# Mutating a nanobody against a bacterial YdhG-like protein

The target was a bacterial YdhG-like domain-containing protein.

Target sequence: MNANPDSVVEQVFTSYPVGIREPLLELRALIIEVAAATEGVGPLTETLKWGQPSYLTEQSKSGTTVRIDQFDEGHVAVLVNCQTTLIETARIAFPDLTYSKSRAIVLPTSDELPRDELGLFIAMALTYKLRK

Starting nanobody, numbered sequentially along the chain: QVQLQESGGGLVQAGGSLRLSCTASGRTSDIKYEGWFRQAPGKDREFVAAIRVIRSYTDNAGSVKGRFTISRDNAKNTVYLQMNSLKPEDTAVYYCAALIDPLIDSRNDFKYWGQGTQVTVSS

This is the structural model for those sequences.
Amino acid sequence: MNANPDSVVEQVFTSYPVGIREPLLELRALIIEVAAATEGVGPLTETLKWGQPSYLTEQSKSGTTVRIDQFDEGHVAVLVNCQTTLIETARIAFPDLTYSKSRAIVLPTSDELPRDELGLFIAMALTYKLRK
Amino acid sequence: QVQLQESGGGLVQAGGSLRLSCTASGRTSDIKYEGWFRQAPGKDREFVAAIRVIRSYTDNAGSVKGRFTISRDNAKNTVYLQMNSLKPEDTAVYYCAALIDPLIDSRNDFKYWGQGTQVTVSS
Repeated sequence: MNANPDSVVEQVFTSYPVGIREPLLELRALIIEVAAATEGVGPLTETLKWGQPSYLTEQSKSGTTVRIDQFDEGHVAVLVNCQTTLIETARIAFPDLTYSKSRAIVLPTSDELPRDELGLFIAMALTYKLRK
Repeated sequence: QVQLQESGGGLVQAGGSLRLSCTASGRTSDIKYEGWFRQAPGKDREFVAAIRVIRSYTDNAGSVKGRFTISRDNAKNTVYLQMNSLKPEDTAVYYCAALIDPLIDSRNDFKYWGQGTQVTVSS
């Protein structure tokens, strides 16, 4: 996946406040890392959905879309389609994380990201259709 | 907790232009997205355009792409729909909609609705 500093997605990242941008860039890097390390996922397509950076398994069709965005002044979110079972599964596996409805993991920007838990969640999302 | 009021509808000749306005009141600082939908008689309500309040992202339905422009005046809590090159098939009641939830997944997530304004395009 190639970053283009003038792309619409890169402009969106630049538009976030610094305290929000840095954790979102870390989440982006983790999504790319997990995709590369997970068999069957293949290359991701990076785009915007509703103004949110979004990561699609268009080529492999292995999973469901992962989105990231600012949640509020002090939080970021990792979002998935509310019709999946991913958040339900995550609540059981990672009960100490914060969730919103059946759509999102909500993460404070004041803390280091829980990379191990997030990495497992992202892998589940990116392979969602391989397990179905 | 958010109230929306549309204005600017009316009768217009095909090829003409019209600008719709939607003013929000109440807990307007919570609004994350606003949009326009329309409903022609006997048809389902359909998406027209949406705008993200912060970081100014816009999205338009394909049927109005290049003809309609959504914009927002943040100081007035007002969203606009500029409609150019109007066609008889654009005839509908136009609804303003808003979402206060940062977690949007689809067009079905819009929760607050205005009462609608009629646009009629004569041939």

Every structure and binding outcome described here was predicted by computation, not measured.

## Y33F, R52N and P102I

In the starting nanobody, which served as the first baseline, Y33 of CDR1 packed against target W50 and hydrogen-bonded to its backbone. R52 of CDR2 bonded to the backbone of target G51 and formed a salt bridge with target D69. P102 of CDR3 lay against target F71, with a backbone hydrogen bond to target Q52.

The predicted outcome of Y33F, R52N and P102I for engagement of the target was an improvement, and this mutant became the baseline. F33 kept only the packing, while N52 gave up the arginine's contacts and bonded to the backbone of target W50. I102 retained the proline's contacts and also reached target L79. Fuller coverage of this hydrophobic strand surface may have helped, but no single mutation could be credited.

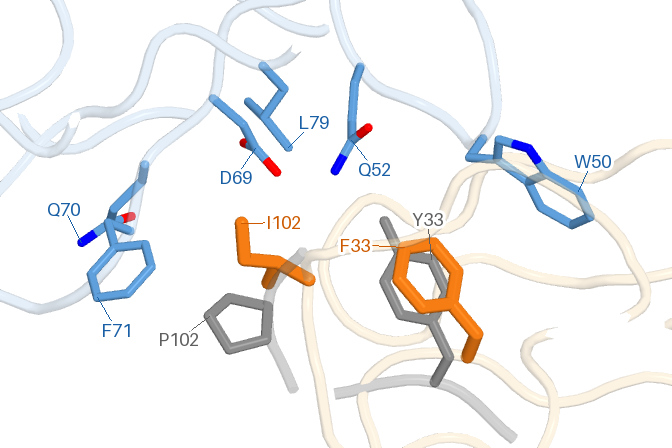
P102I and Y33F near target W50, Q52, F71 and L79, with old side chains gray, new ones orange and target residues blue. Throughout, dashed lines are the polar contacts of just the one model drawn; the text goes by what most predictions agree on, which may be fewer bonds.

## I100G and R107H

Both positions lay in CDR3. I100 had no steady contact with the target, and R107 packed against target W50.

Predicted binding improved with I100G and R107H, and both were carried forward. G100 likewise made no lasting contact, and H107 still lay against target W50, so the contacts did not explain the gain. Glycine might have eased the loop's conformation, or the histidine ring might have suited the tryptophan.

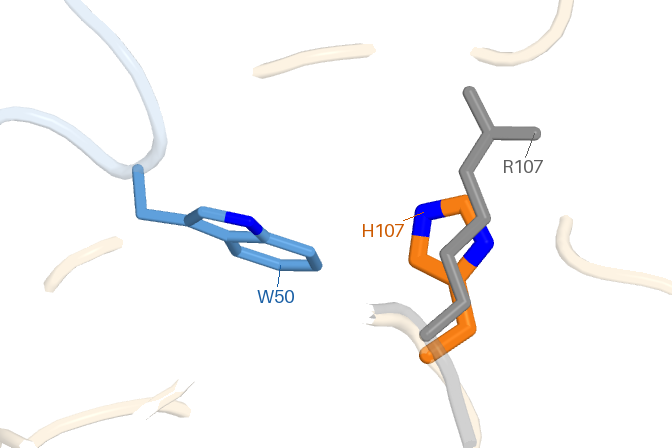
R107H beside target W50.

## R55Y, D101Y and D109S

R55 of CDR2 hydrogen-bonded to target S15 and Q70 and rested on target Y16. In CDR3, D101 and D109 formed salt bridges with target K101 and R103, respectively.

The binder with R55Y, D101Y and D109S was expected to bind far less avidly than the baseline, and it was discarded. No reliable bound arrangement emerged. Removing acidic partners from a basic patch was a plausible cause, though the loss of the arginine could also have mattered.

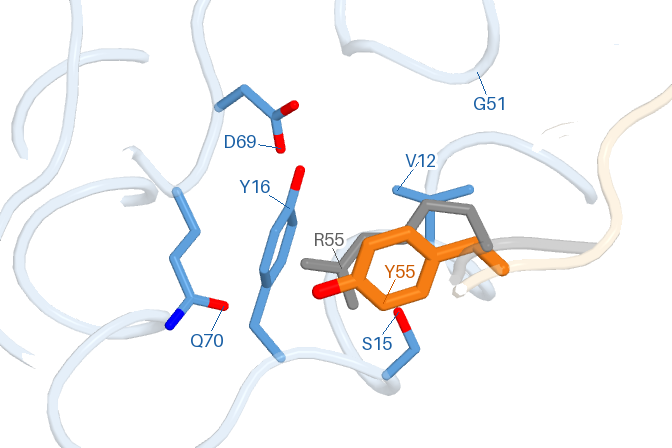
R55Y, laid onto the baseline's pose, near target S15, Y16, D69 and Q70.

## F33Y, N52T and D105S

Binder F33 packed on target W50, and binder N52 bonded to that residue's backbone. D105 of CDR3 formed salt bridges with target R67 and R103, touched target N81 and C82, and hydrogen-bonded to the C82 backbone.

For F33Y, N52T and D105S, the computed outcome was a large loss of engagement, so the baseline stood. Y33 kept its packing and added a hydrogen bond to target Q52, but T52 and S105 only grazed the target. Serine is short and uncharged, so it probably could not replace a carboxylate between arginines. The lost backbone bond at binder position 52 may have added to the cost.

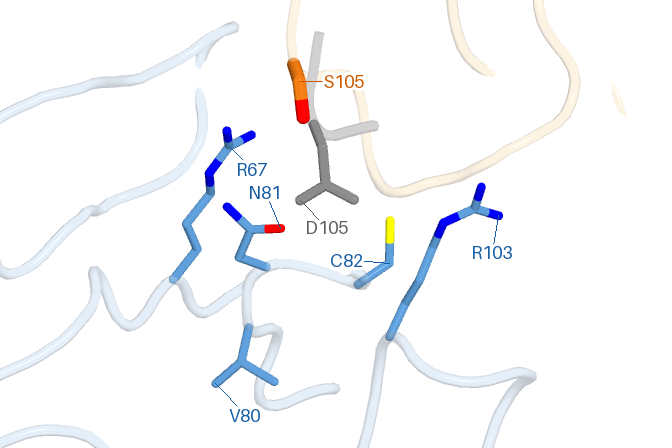
D105S among target R67, N81, C82 and R103.

## Y57M and D105S

Y57 of CDR2 lay across target L48, W50 and G51, where a strand runs into a loop. Binder D105 paired with target R67 and R103.

Modelled binding worsened sharply with Y57M and D105S, and neither was kept. M57 touched target V12 and G51 but left L48 and W50, while S105 again formed no salt bridge. Either the missing ring or the missing charge could have been responsible.

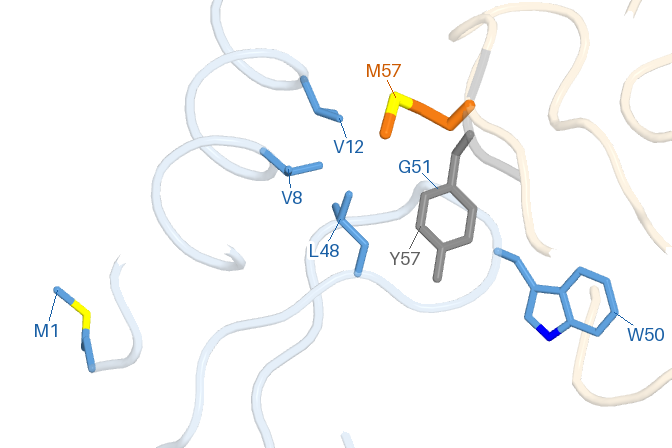
Y57M near target V12, L48, W50 and G51.

## S29F, R55Q and H107Y

S29 of CDR1 made no persistent contact. Binder R55 engaged target S15, Y16 and Q70, and binder H107 rested on target W50.

The binder with S29F, R55Q and H107Y was predicted to bind much less avidly than the baseline, which was retained. Y107 still packed on target W50, but neither F29 nor Q55 held on to the target. Nearby, binder N52 lost its backbone bond and binder Y57 lost target L48. This suggested that the shorter, neutral glutamine had loosened CDR2, although its effect was not isolated.

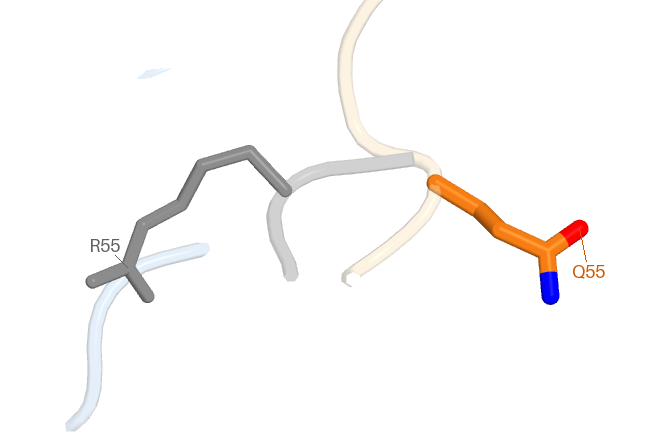
R55Q, with the baseline binder laid onto the mutant's pose and no target residue near enough to draw.

## Y57K

This mutation replaced the binder tyrosine that covered target L48, W50 and G51 with a flexible, positively charged side chain.

The predicted outcome of Y57K was a loss of engagement, and the tyrosine stayed. K57 hydrogen-bonded to target Q11 and packed against target V12, L48 and G51, but no longer against W50. The new contacts apparently did not make up for a flat ring against the tryptophan.

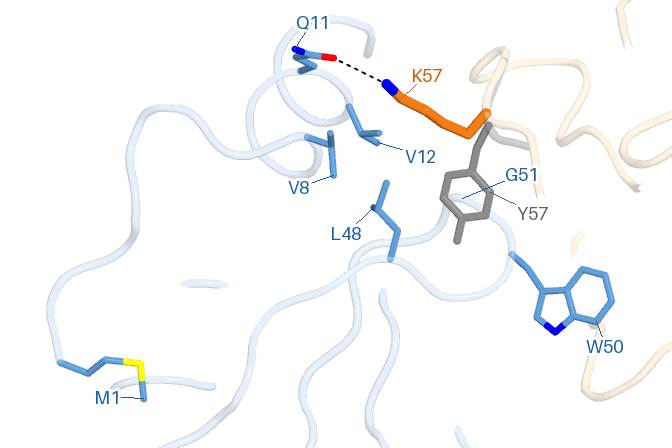
Y57K near target Q11, V12, L48, W50 and G51.

## I54P

I54 sat in CDR2, next to binder R55, and had no stable contact with the target.

Computed binding improved with I54P, which joined the baseline. P54 made no steady contact either, but binder R55 gained packing on the helical target residue V12 and gave up its hydrogen bond to target Q70. Proline restricts the backbone, so it may have held the loop in a shape that presented its neighbor more favorably.

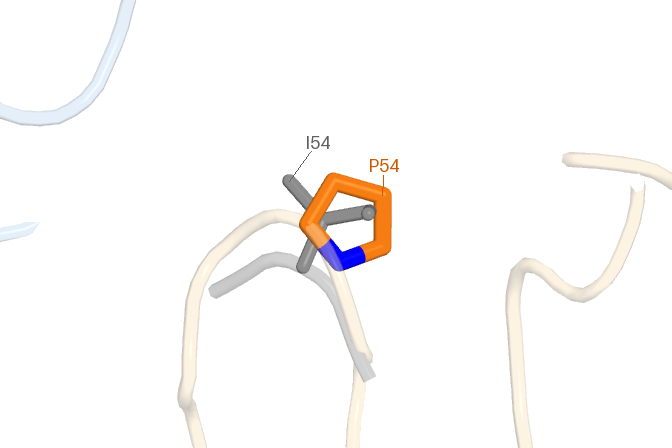
I54P, with no target residue near enough to draw.

## D105P and S106T

Binder D105 linked target R67 and R103 and also contacted target N81 and C82. Its CDR3 neighbor S106 only brushed target W50.

The binder with D105P and S106T was expected to bind far less avidly than the baseline and was set aside. P105 packed on target W50 and made a backbone hydrogen bond to it, while T106 remained marginal. The aspartate's salt bridges were gone, as was the backbone bond from binder I104 to target R67. Lost charge and a distorted loop were both plausible causes.

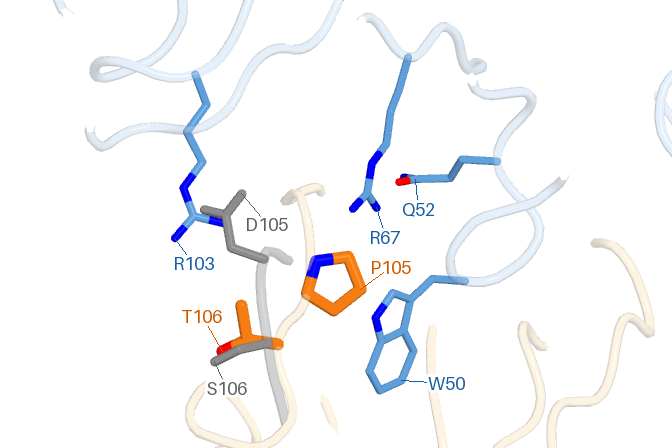
D105P and S106T near target W50, R67 and R103, with the baseline binder laid onto the mutant's pose.

## I102L

Binder I102 packed against target F71 and L79 and made a backbone hydrogen bond to target Q52. Leucine has the same size but branches one carbon farther from the backbone.

The modelled outcome of I102L was a large loss of engagement, so isoleucine remained. L102 preserved the contacts with target Q52 and F71 but missed L79, and binder L103 lost its packing on target K101. This site evidently depended on side-chain shape as well as hydrophobicity.

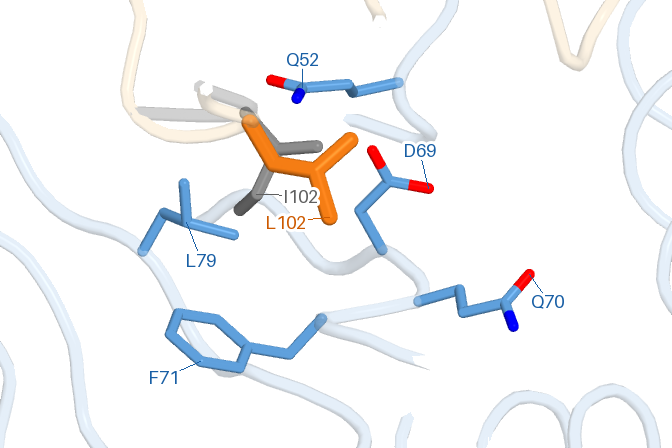
I102L near target Q52, F71 and L79.

## Y57F

In the current baseline, binder Y57 packed on target V8 as well as L48, W50 and G51. Y57F removed only its hydroxyl.

Predicted binding held about level with Y57F, and the baseline kept tyrosine. F57 touched the same target residues. Taken with the lysine mutant, this implied that the aromatic ring mattered and the hydroxyl contributed little.

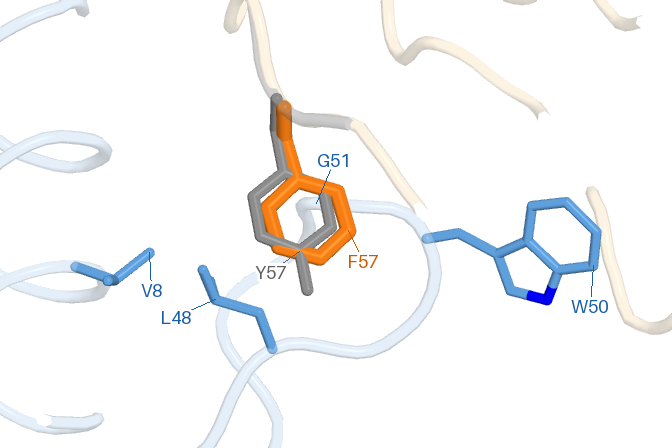
Y57F against target V8, L48, W50 and G51.

## R55Q and D101T

Binder R55 lay on target V12 and Y16 and hydrogen-bonded to target S15. Binder D101 paired with target K101.

The binder with R55Q and D101T was predicted to bind less avidly than the baseline and was not adopted. Q55 scarcely reached target S15, and T101 had no lasting contact. Binder N52 also lost its bond to target W50, as in the earlier R55Q mutant. The arginine may therefore have steadied CDR2, though the missing salt bridge could have shared the blame.

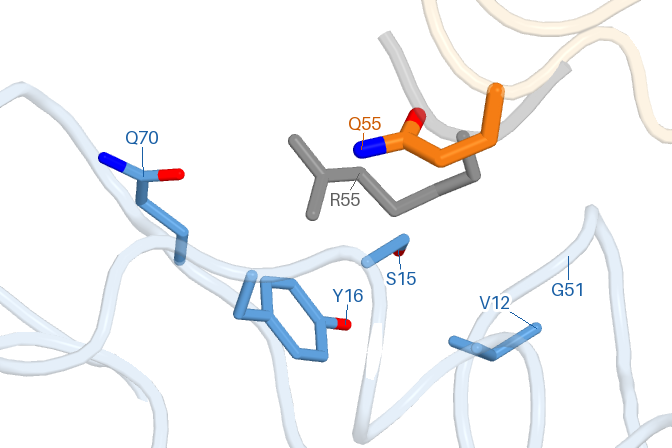
R55Q near target V12, S15 and Y16.

## D101Y and D105N

These CDR3 aspartates faced basic residues: D101 met target K101, and D105 met target R67 and R103.

For D101Y and D105N, the computed outcome was a large loss of engagement, and both aspartates stayed. Y101 and N105 made only glancing contacts. Asparagine nearly matches aspartate in shape, so its inability to hold the arginines pointed to a need for charge. The accompanying tyrosine kept that inference tentative.

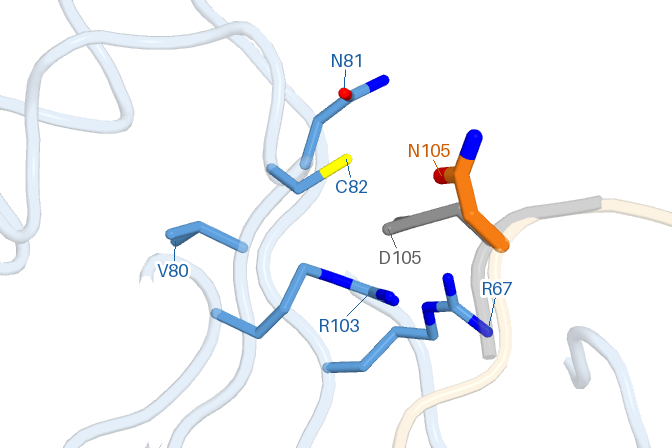
D105N among target R67, N81, C82 and R103.

## Y57N, D105Y and F110I

Binder Y57 and the CDR3 residue F110 both packed on target W50, while binder D105 paired with target R67 and R103.

Predicted binding worsened greatly with Y57N, D105Y and F110I, leaving the baseline unchanged. The complex could not be modelled with confidence. The mutant removed aromatic rings from around the tryptophan and put a bulky neutral residue at a charged site, and any of these changes might have disrupted the fit.

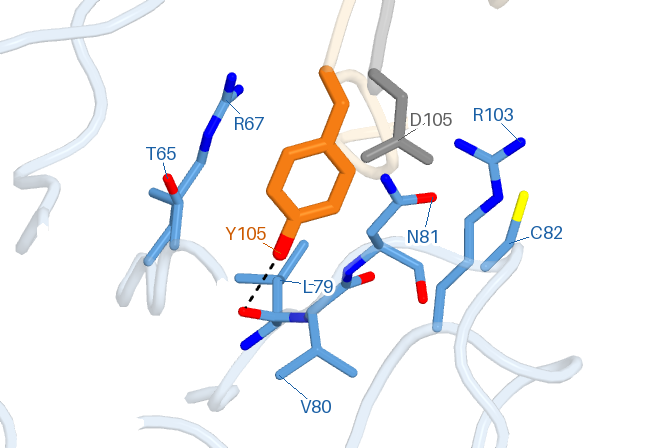
D105Y near target R67, N81, C82 and R103.

## N52T and I102Y

Binder N52 bonded to the backbone of target W50, and binder I102 spanned target F71 and L79.

The binder with N52T and I102Y was expected to bind much less avidly than the baseline and was dropped. T52 again lacked the backbone bond. Y102 kept its bond to target Q52 but packed on target Q70 and F71, leaving L79 as leucine had. Both mutations thus removed a plausibly useful contact, and their effects could not be separated.

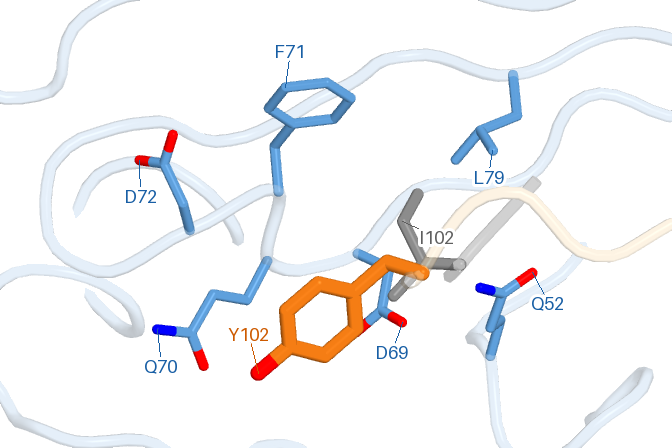
I102Y near target Q52, Q70, F71 and L79.

## L103V and F110R

L103 of CDR3 packed on target L79, K101 and R103 and made a backbone hydrogen bond to that arginine. Binder F110 rested against target W50.

The predicted outcome of L103V and F110R was a large loss of engagement, and neither was kept. No dependable pose was found. Valine may have been too short for the leucine's site, or arginine may have been a poor substitute for a ring on a loop facing a basic surface.

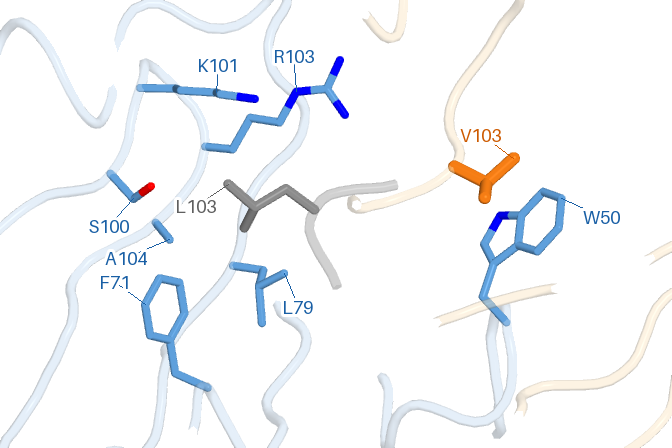
L103V, laid onto the baseline's pose, near target L79, K101 and R103.

## F33L

F33 of CDR1 packed against target W50. Leucine kept the position hydrophobic but removed the ring.

Modelled binding worsened sharply with F33L, so phenylalanine remained. L33 still touched target W50, but in CDR3, D101 lost its salt bridge to target K101 and I102 came against target D69. The ring may have both fitted the tryptophan and supported the neighboring loop.

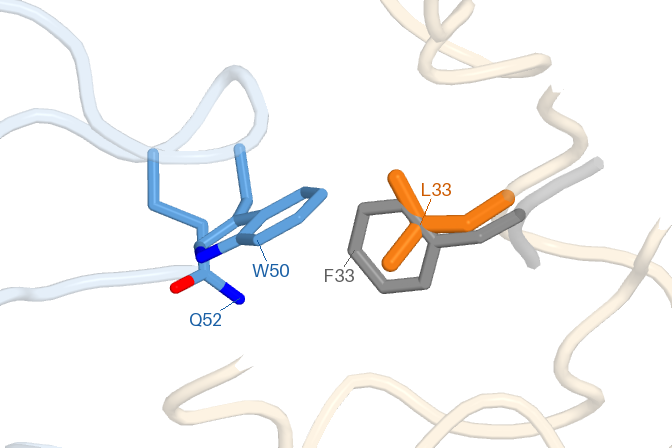
F33L near target W50 and Q52.

## H107Y

Binder H107 lay against target W50, and this time it was changed to tyrosine on its own.

The binder with H107Y was predicted to bind about as avidly as the baseline, which kept histidine. Y107 also packed on the tryptophan, so either ring seemed acceptable. The earlier loss with S29F, R55Q and H107Y therefore probably arose from one or both of the other mutations.

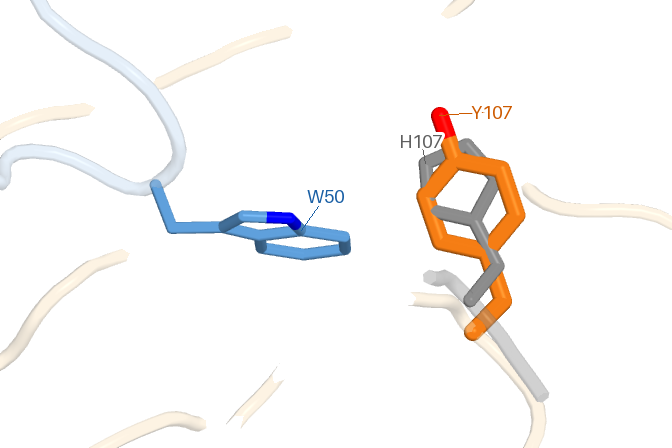
H107Y beside target W50.

## What the predictions favor against this target

The best design carried Y33F, R52N, I54P, I100G, P102I and R107H. It was predicted to bind far better than the starting nanobody, and its interface was modelled with confidence.

Final sequence: QVQLQESGGGLVQAGGSLRLSCTASGRTSDIKFEGWFRQAPGKDREFVAAINVPRSYTDNAGSVKGRFTISRDNAKNTVYLQMNSLKPEDTAVYYCAALGDILIDSHNDFKYWGQGTQVTVSS

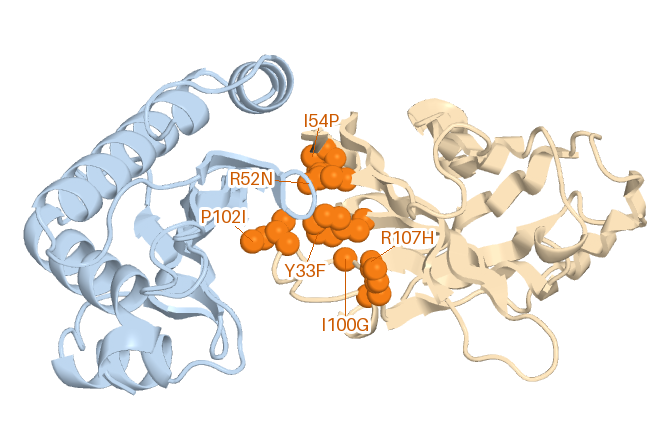
The whole final complex, with the target pale blue, the binder pale orange and side chains that differ from the start as orange spheres.

The predictions favored enclosing target W50, here with binder F33, Y57, I104, H107 and F110. Single mutations supported aromatic rings at binder positions 33 and 57, where leucine and lysine, respectively, weakened predicted binding. Tyrosine and phenylalanine served equally at 57, as did histidine and tyrosine at 107. The favored design also used binder N52 to reach the backbone of target W50.

On the target's strands, the models preferred a closely fitted hydrophobic side chain. Binder I102 covered target F71 and L79, with binder L103 alongside, and even leucine at 102 was a substitution to avoid.

The basic target residues R67, K101 and R103 were best matched by binder D101, D105 and D109. Every mutant lacking D105 fared much worse in the predictions, as to varying degrees did those lacking D101 or the R55 that met target V12, S15 and Y16. These replacements always came with other mutations, so the case for keeping each residue was consistent but indirect. Finally, the predictions favored proline at binder position 54, which suggested that a residue off the interface could help by positioning its neighbors.